# Fitting a helical minibinder to a freshwater metagenome protein

How does a helical binder grip a loop that offers few large side chains? The target, an unannotated protein from a freshwater metagenome (possibly a single domain of it), presents a stretch of glycines and cysteines flanked by hydrophobic and charged residues. All structures and outcomes here are computed predictions, plausible but untested by experiment.

Target sequence: MGTPRKCPDCGTKLVPIVFGMPGPELFDQARQGNVILGGCCIMPINPTRGCTQCGWEYMPPPTDEFEEQYLRELLSRDE

Starting binder, 76 residues: SKFLRYKIMMEMNKFYRKFAKVNLEGAYEIDKKMHAEAMEVFKSKDSEESYKKAYKILEKYRKEALKKYGFDYDNN

In silico complex, binder last:
């Protein structure tokens, strides 16, 4: 399956999630609801689209063994 | 775990995105401070101790978001 176009929970069109320190143009796009600002922390794997209504986020599937290990570690319990 | 830094960064970004949904400017102001403090912690070893310190920073800013901006992360 390719990247979904609509939120599976509410049907609203998904928008891109953009990470890093936003400039004025990107901030204006976020204010208009055209993108989601992802946060200043840059990581190897991130969600890439999101729903502005319900907060559902699309995480692309891992493409290699490193990405698989990365996601396994991040989703593991602390204990 | 060798991914502890990324685990807390993921949680910080999740907090940011949920907060930004209701208060974009407030979220941006908090994220700048939180990110700066976390980077100081990660200048030392990437360790369980550093992860715990960074998590306390995240908790501090979740409390600030509630007190200053009325955003309750745990109930969103």
């Amino acid at each position: 399956m390719g990247t979904p176009r609509k939120c599976p929970d509410c049907g609203t069109k998904l928008v891109p999630i953009v990470f890093g320190m936003p400039g004025p143009e990107l901030f204006d796009q976020a204010r208009q609801g055209n993108v989601i600002l992802g946060g200043c922390c840059i990581m190897p794997i991130n969600p890439t689209r999101g729903c502005t209504q319900c907060g559902w986020e699309y995480m692309p599937p891992p493409t290699d063994e490193f990405e698989e290990q990365y996601l396994r570690e991040l989703l593991s319990r602390d204990e | 775990s060798k991914f502890l830094r990324y685990k807390i960064m993921m949680e910080m970004n999740k907090f940011y995105r949920k907060f930004a949904k209701v208060n974009l400017e407030g979220a941006y102001e908090i994220d700048k401070k939180m990110h700066a403090e976390a980077m100081e912690v990660f200048k030392s070893k990437d360790s369980e101790e550093s992860y715990k310190k960074a998590y306390k920073i995240l908790e501090k800013y979740r409390k600030e978001a509630l007190k200053k901006y009325g955003f309750d992360y745990d109930n969103n």

Mutations always refer to the binder, and each round starts from the running best.

## Round 1: L24V, E25Q

The bottom line on L24V with E25Q is poorer predicted binding. On binder helix 2, the shorter valine no longer reaches target A30, and neutral glutamine gives up the salt bridge to target R31. Either loss could be responsible. The starting design remains the running best.

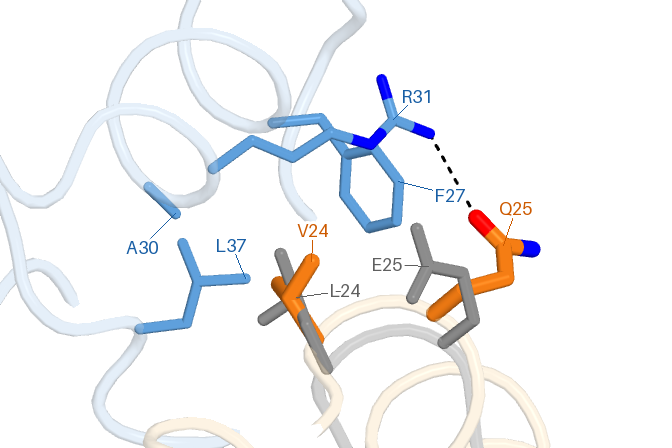
L24V and E25Q beside target F27, A30, R31 and L37, with old side chains gray, new ones orange and target residues blue. These views use one predicted model apiece and draw its polar contacts as dashes; the text goes by what most predictions agree on, which may be fewer bonds.

## Round 2: N13D, L24K

For N13D with L24K, the predicted effect on binding is strongly unfavorable. The pair yields no reliable bound arrangement and is dropped. On binder helix 1, N13 hydrogen-bonds to the backbone of target C41. Aspartate lacks the amide donor, while lysine brings charge toward target F27 and L37, so both substitutions are plausibly costly.

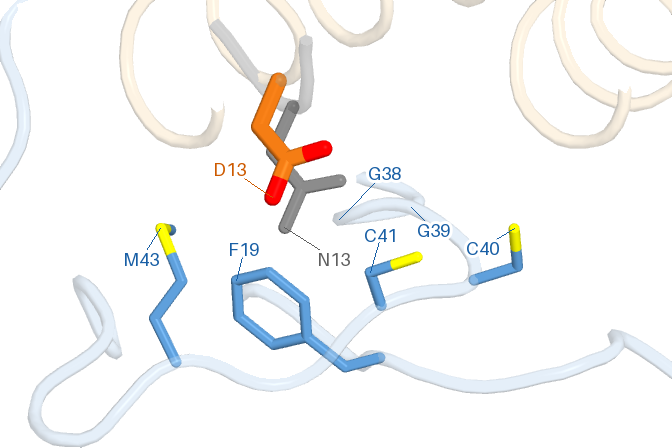
N13D with target F19, G38 through C41, and M43.

## Round 3: Y6R, N13K, Y51F

The binder with Y6R, N13K and Y51F should bind far less avidly than the running best. Its placement is uncertain, and it is set aside. Binder Y6 ordinarily lies against target M43, P44 and Y70, and N13 against the glycine-rich loop; long cations probably suit neither spot. Y51, on binder helix 3, has no stable target contact to begin with.

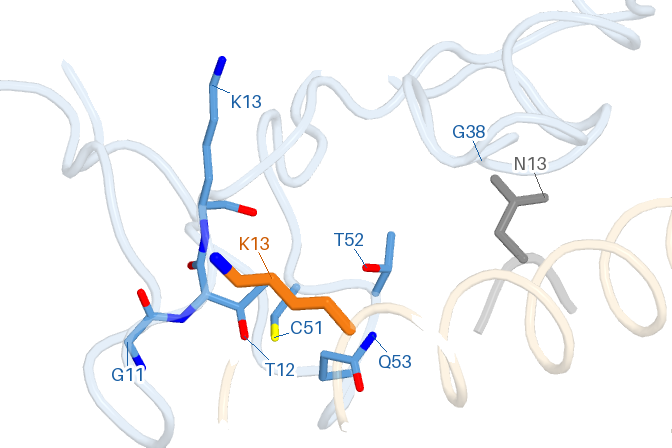
N13K, overlaid on the earlier design's pose, with target residues including K13, G38 and T52.

## Round 4: F3M, M10L, L24T

Taken together, F3M, M10L and L24T seem to hurt modelled binding. Near the start of binder helix 1, M3 gains target L74 but lets go of F66 and Q69. Binder L10 keeps methionine's partners, whereas T24 retains only target F27. Reduced hydrophobic coverage is a likely cause, and none of the mutations is kept.

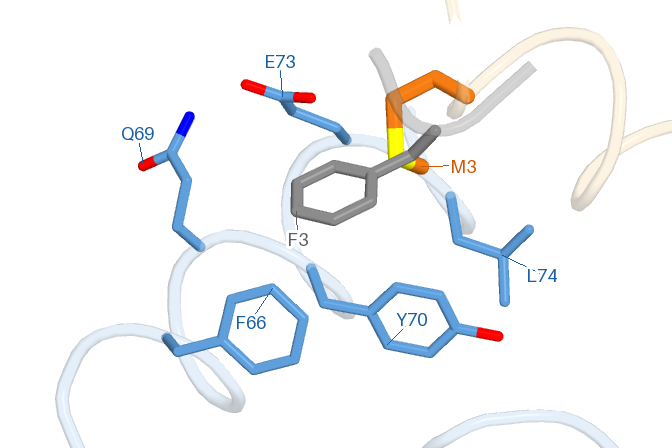
F3M among target F66, Q69, Y70, E73 and L74.

## Round 5: Y28H

The bottom line on Y28H is improved predicted binding. The smaller ring on binder helix 2 stays against target P22 and F27 but leaves M21. This mutation comes alone and so earns the credit, although the contacts do not explain the gain. H28 joins the running best.

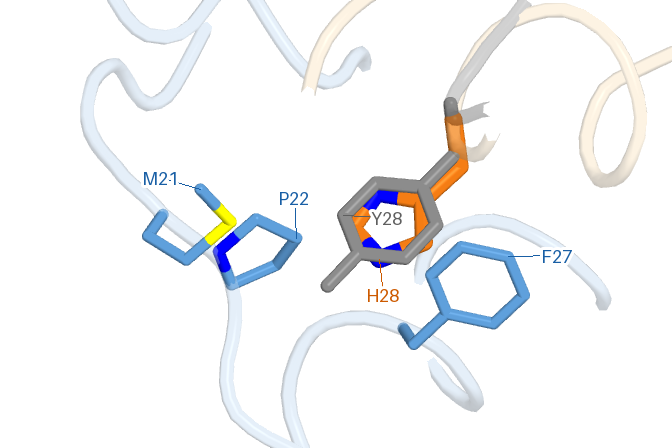
Y28H beside target M21, P22 and F27.

## Round 6: Y6W, R17Q, L24A

For Y6W, R17Q and L24A, the computed effect on binding is very unfavorable. On binder helix 1, Q17 preserves arginine's hydrogen bond to the target G38 backbone but loses the salt bridge to E57 and contact with I36. Binder A24 falls short of target A30 and R31, and W6 loses target L74. The damage may be cumulative, and the set is discarded.

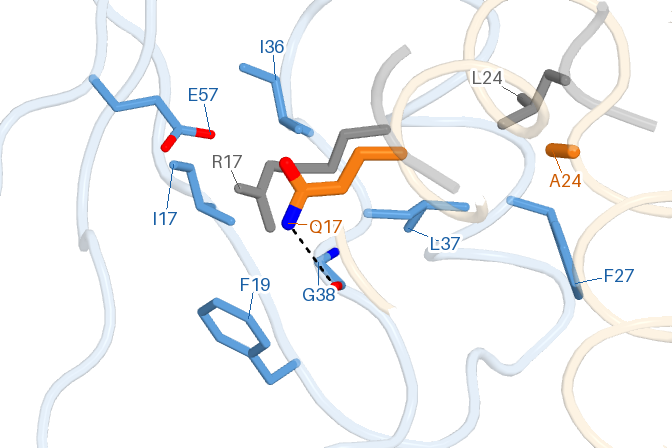
R17Q and L24A with target F27, I36, L37, G38 and E57.

## Round 7: F3K, R17E, L24S

With F3K, R17E and L24S, the binder is expected to bind far less avidly than the running best, which stands. No dependable complex emerges. Glutamate would face target E57 with a like charge, and the other mutations replace hydrophobic contact residues with polar ones, so repulsion and lost packing are both reasonable suspects.

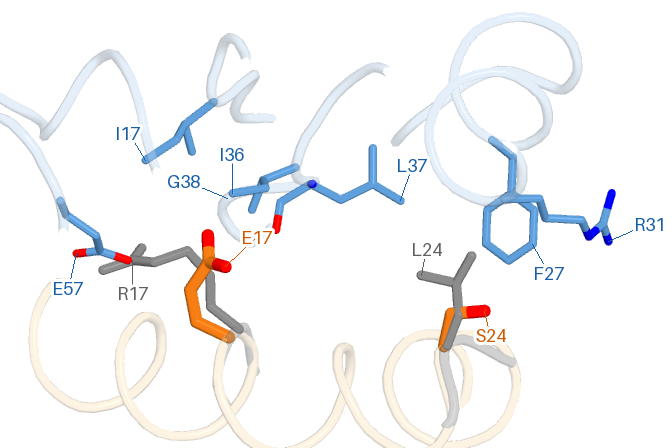
R17E and L24S, overlaid on the earlier design's pose, with target F27, R31, G38 and E57.

## Round 8: N13E, R17A, D31N

In combination, N13E, R17A and D31N seem to hurt predicted binding badly. The original side chains hydrogen-bond to the target backbone at C41, G38 and C40, respectively. Changing them together probably undoes the hold on this loop, though the variant's position is too uncertain to tell. Nothing is carried forward.

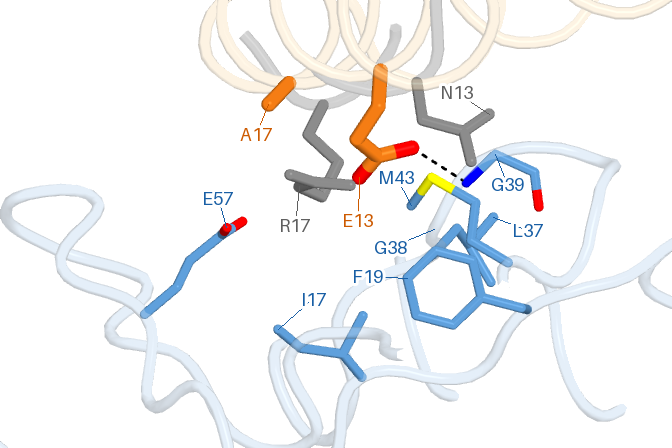
N13E and R17A with target F19, G38, G39 and E57.

## Round 9: N13I, D31M

N13I with D31M comes down to much poorer predicted binding. The variant cannot be placed with confidence and is dropped. Neither hydrophobic side chain is suited to reproduce the hydrogen bonds to target C41 and C40, suggesting that nonpolar bulk is a poor substitute here.

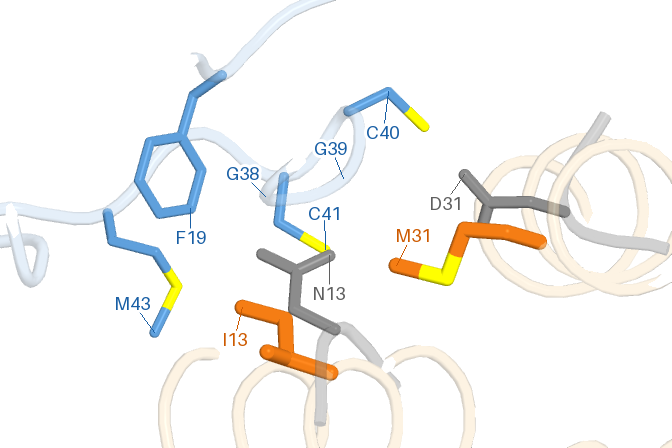
N13I and D31M around target G38 through C41.

## Round 10: Y6F, N13M

For Y6F with N13M, the modelled effect on binding is strongly unfavorable. Binder F6, lacking the hydroxyl, keeps target M43, P44 and Y70 but loses L74. Binder M13 touches only target M43, abandoning F19, the glycines and the C41 hydrogen bond. That looks like the greater disruption, but neither mutation is tested alone, and neither is kept.

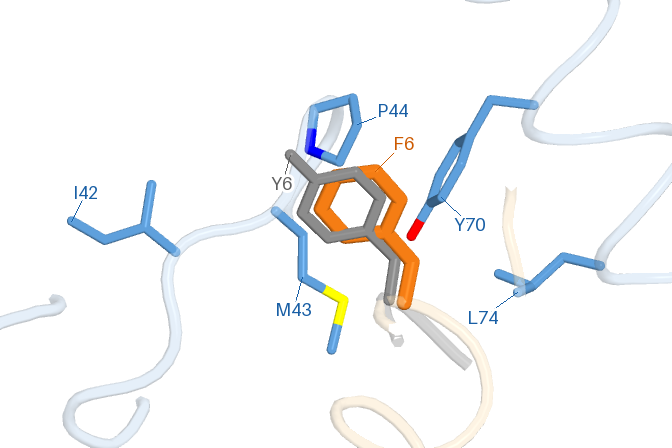
Y6F beside target M43, P44, Y70 and L74.

## Round 11: R5K, K21R

The binder with R5K and K21R should bind more avidly than the running best, according to the prediction. Both sit on helix 1, where position 5 makes no lasting target contact before or after. R21 trades lysine's hydrogen bond to the target Q53 backbone for packing against T52, C54 and G55. Its broad guanidinium group may cover this surface better. Both mutations are carried forward.

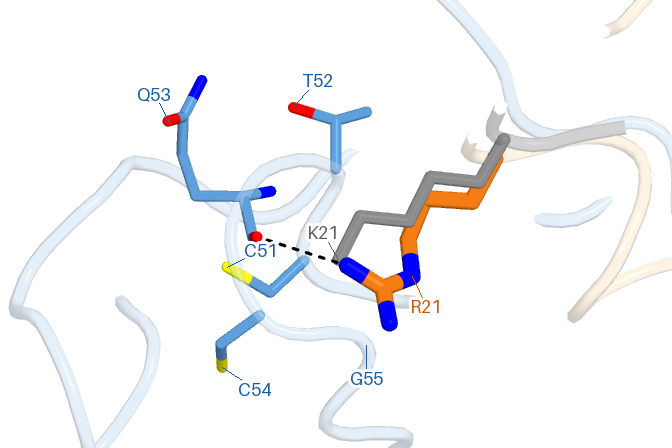
K21R alongside target C51 through G55.

## Round 12: R21F, L24Y, H35L

Together, R21F, L24Y and H35L seem to hurt computed binding severely. Binder F21 keeps target T52 but loses C54 and G55. On helix 2, Y24 adds a hydrogen bond to the target A30 backbone, and L35 still meets target C40. Binder F3 and Y6 also lose target L74. These shifts only partly explain so large a drop, and the running best stands.

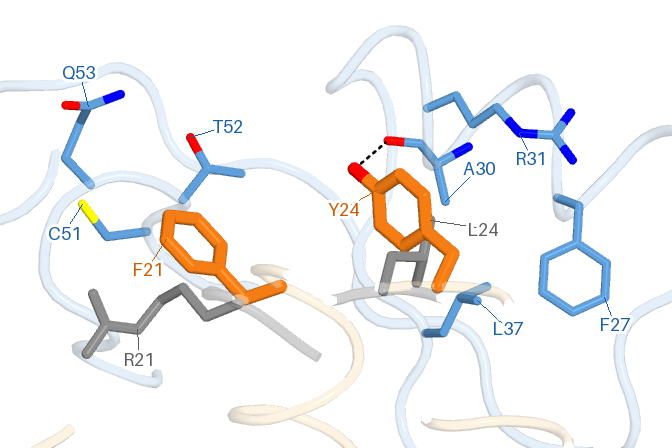
L24Y and R21F with target F27, A30, R31 and T52.

## Round 13: M10Y, Y16F, K52R

The bottom line on M10Y, Y16F and K52R is improved predicted binding. On binder helix 1, Y10 keeps target M43 and L74 and also reaches L75, plausibly filling that hydrophobic patch better. Binder F16 covers target L37 through G39 as tyrosine does, while position 52 on helix 3 stays without regular contact. The credit cannot be divided, and all three join the running best.

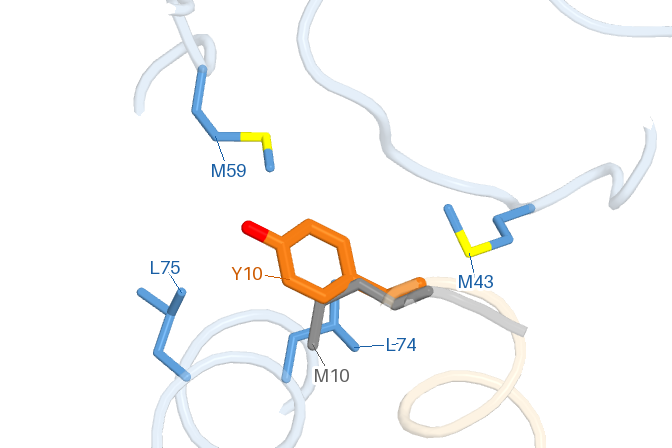
M10Y among target M43, M59, L74 and L75.

## Round 14: F3K, R17N

For F3K with R17N, the expected effect on binding is very unfavorable. Binder K3 only grazes target E73, giving up F66, Q69 and Y70. Binder N17, short and neutral, makes neither the salt bridge to target E57 nor the hydrogen bond to G38. Both losses probably matter, and the pair is dropped.

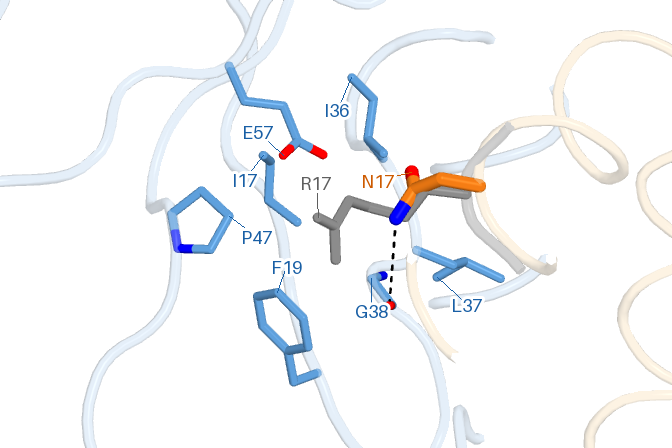
R17N with target I36, L37, G38 and E57.

## Round 15: L4F, L24F, D31T

With L4F, L24F and D31T, the binder is predicted to bind far less avidly than the running best, which is retained. Binder F24 loses target A30 and R31 despite its size, hinting that shape matters here. Binder T31 loses aspartate's hydrogen bond to target C40, and a new bond from binder N13 to that residue's backbone apparently does not compensate. Position 4 has no consistent contact either way.

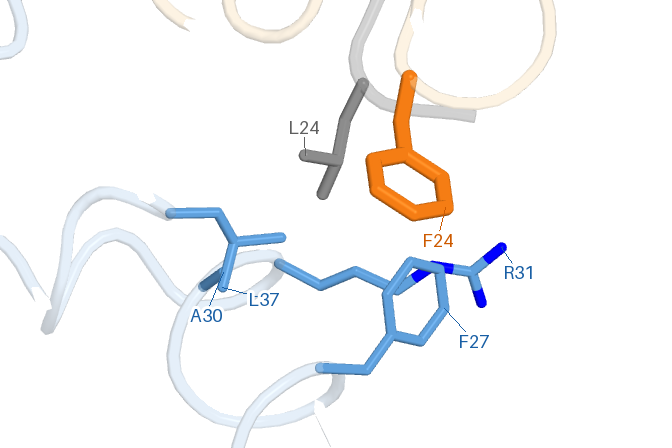
L24F beside target F27, A30, R31 and L37.

## Round 16: F16R, R17Y, E25M

As a set, F16R, R17Y and E25M seem to hurt modelled binding greatly. No trustworthy bound structure results, and the set is discarded. The mutations remove the ring lying over the target's glycines and the charges that pair with target E57 and R31, any of which could contribute.

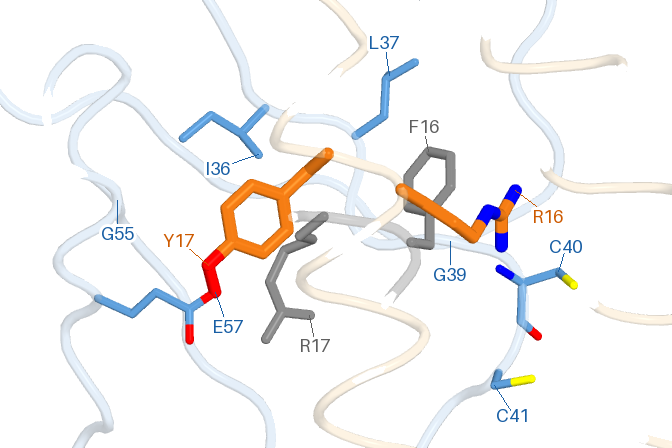
R17Y and F16R with target I36, L37, G39 and E57.

## Round 17: Y10V, F16Y

Y10V with F16Y comes down to poorer predicted binding. Binder V10 holds target M43 and L74 but no longer reaches L75, while the restored Y16 has the same partners as phenylalanine. This fits a benefit from a large side chain at position 10, although a cost from the returning hydroxyl cannot be excluded. Neither mutation is kept.

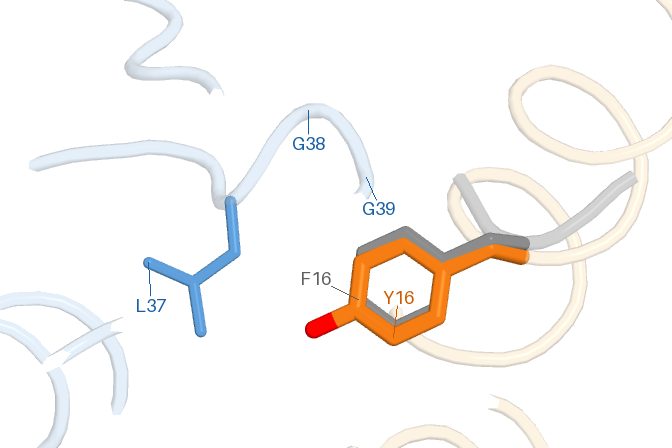
F16Y against target L37, G38 and G39.

## The overall best design

The round 13 design is the overall best, with far better predicted binding than the start and a confidently modelled interface. It carries R5K, M10Y, Y16F, K21R, Y28H and K52R.

Final sequence: SKFLKYKIMYEMNKFFRKFARVNLEGAHEIDKKMHAEAMEVFKSKDSEESYRKAYKILEKYRKEALKKYGFDYDNN

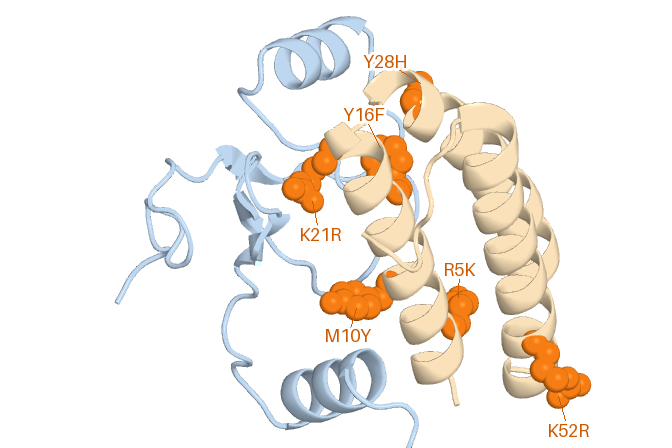
The final complex, with the target pale blue, the binder pale orange and side chains that differ from the start as orange spheres.

## What this target wants from a binder

The predictions favor polar side chains that hydrogen-bond to the target loop's backbone: binder N13 to target C41, binder D31 to target C40, and binder R17 to target G38, with the same arginine pairing with target E57.

Around these, they favor fitted hydrophobic packing. Binder F3, Y6 and Y10 set aromatic rings against the target helix spanning F66 to L75, binder F16 covers the glycines, and binder L24 nestles against target F27, A30 and L37. Toward the edges, the preferred design has histidine at 28, arginine at 21 and a glutamate at 25 facing target R31.

The predictions argue against replacing N13, R17 or D31, putting charge on the aromatic contact positions, or exchanging L24 for a smaller, polar or aromatic residue. Only Y28H is tested alone, so the other preferences are inferences from combined mutations.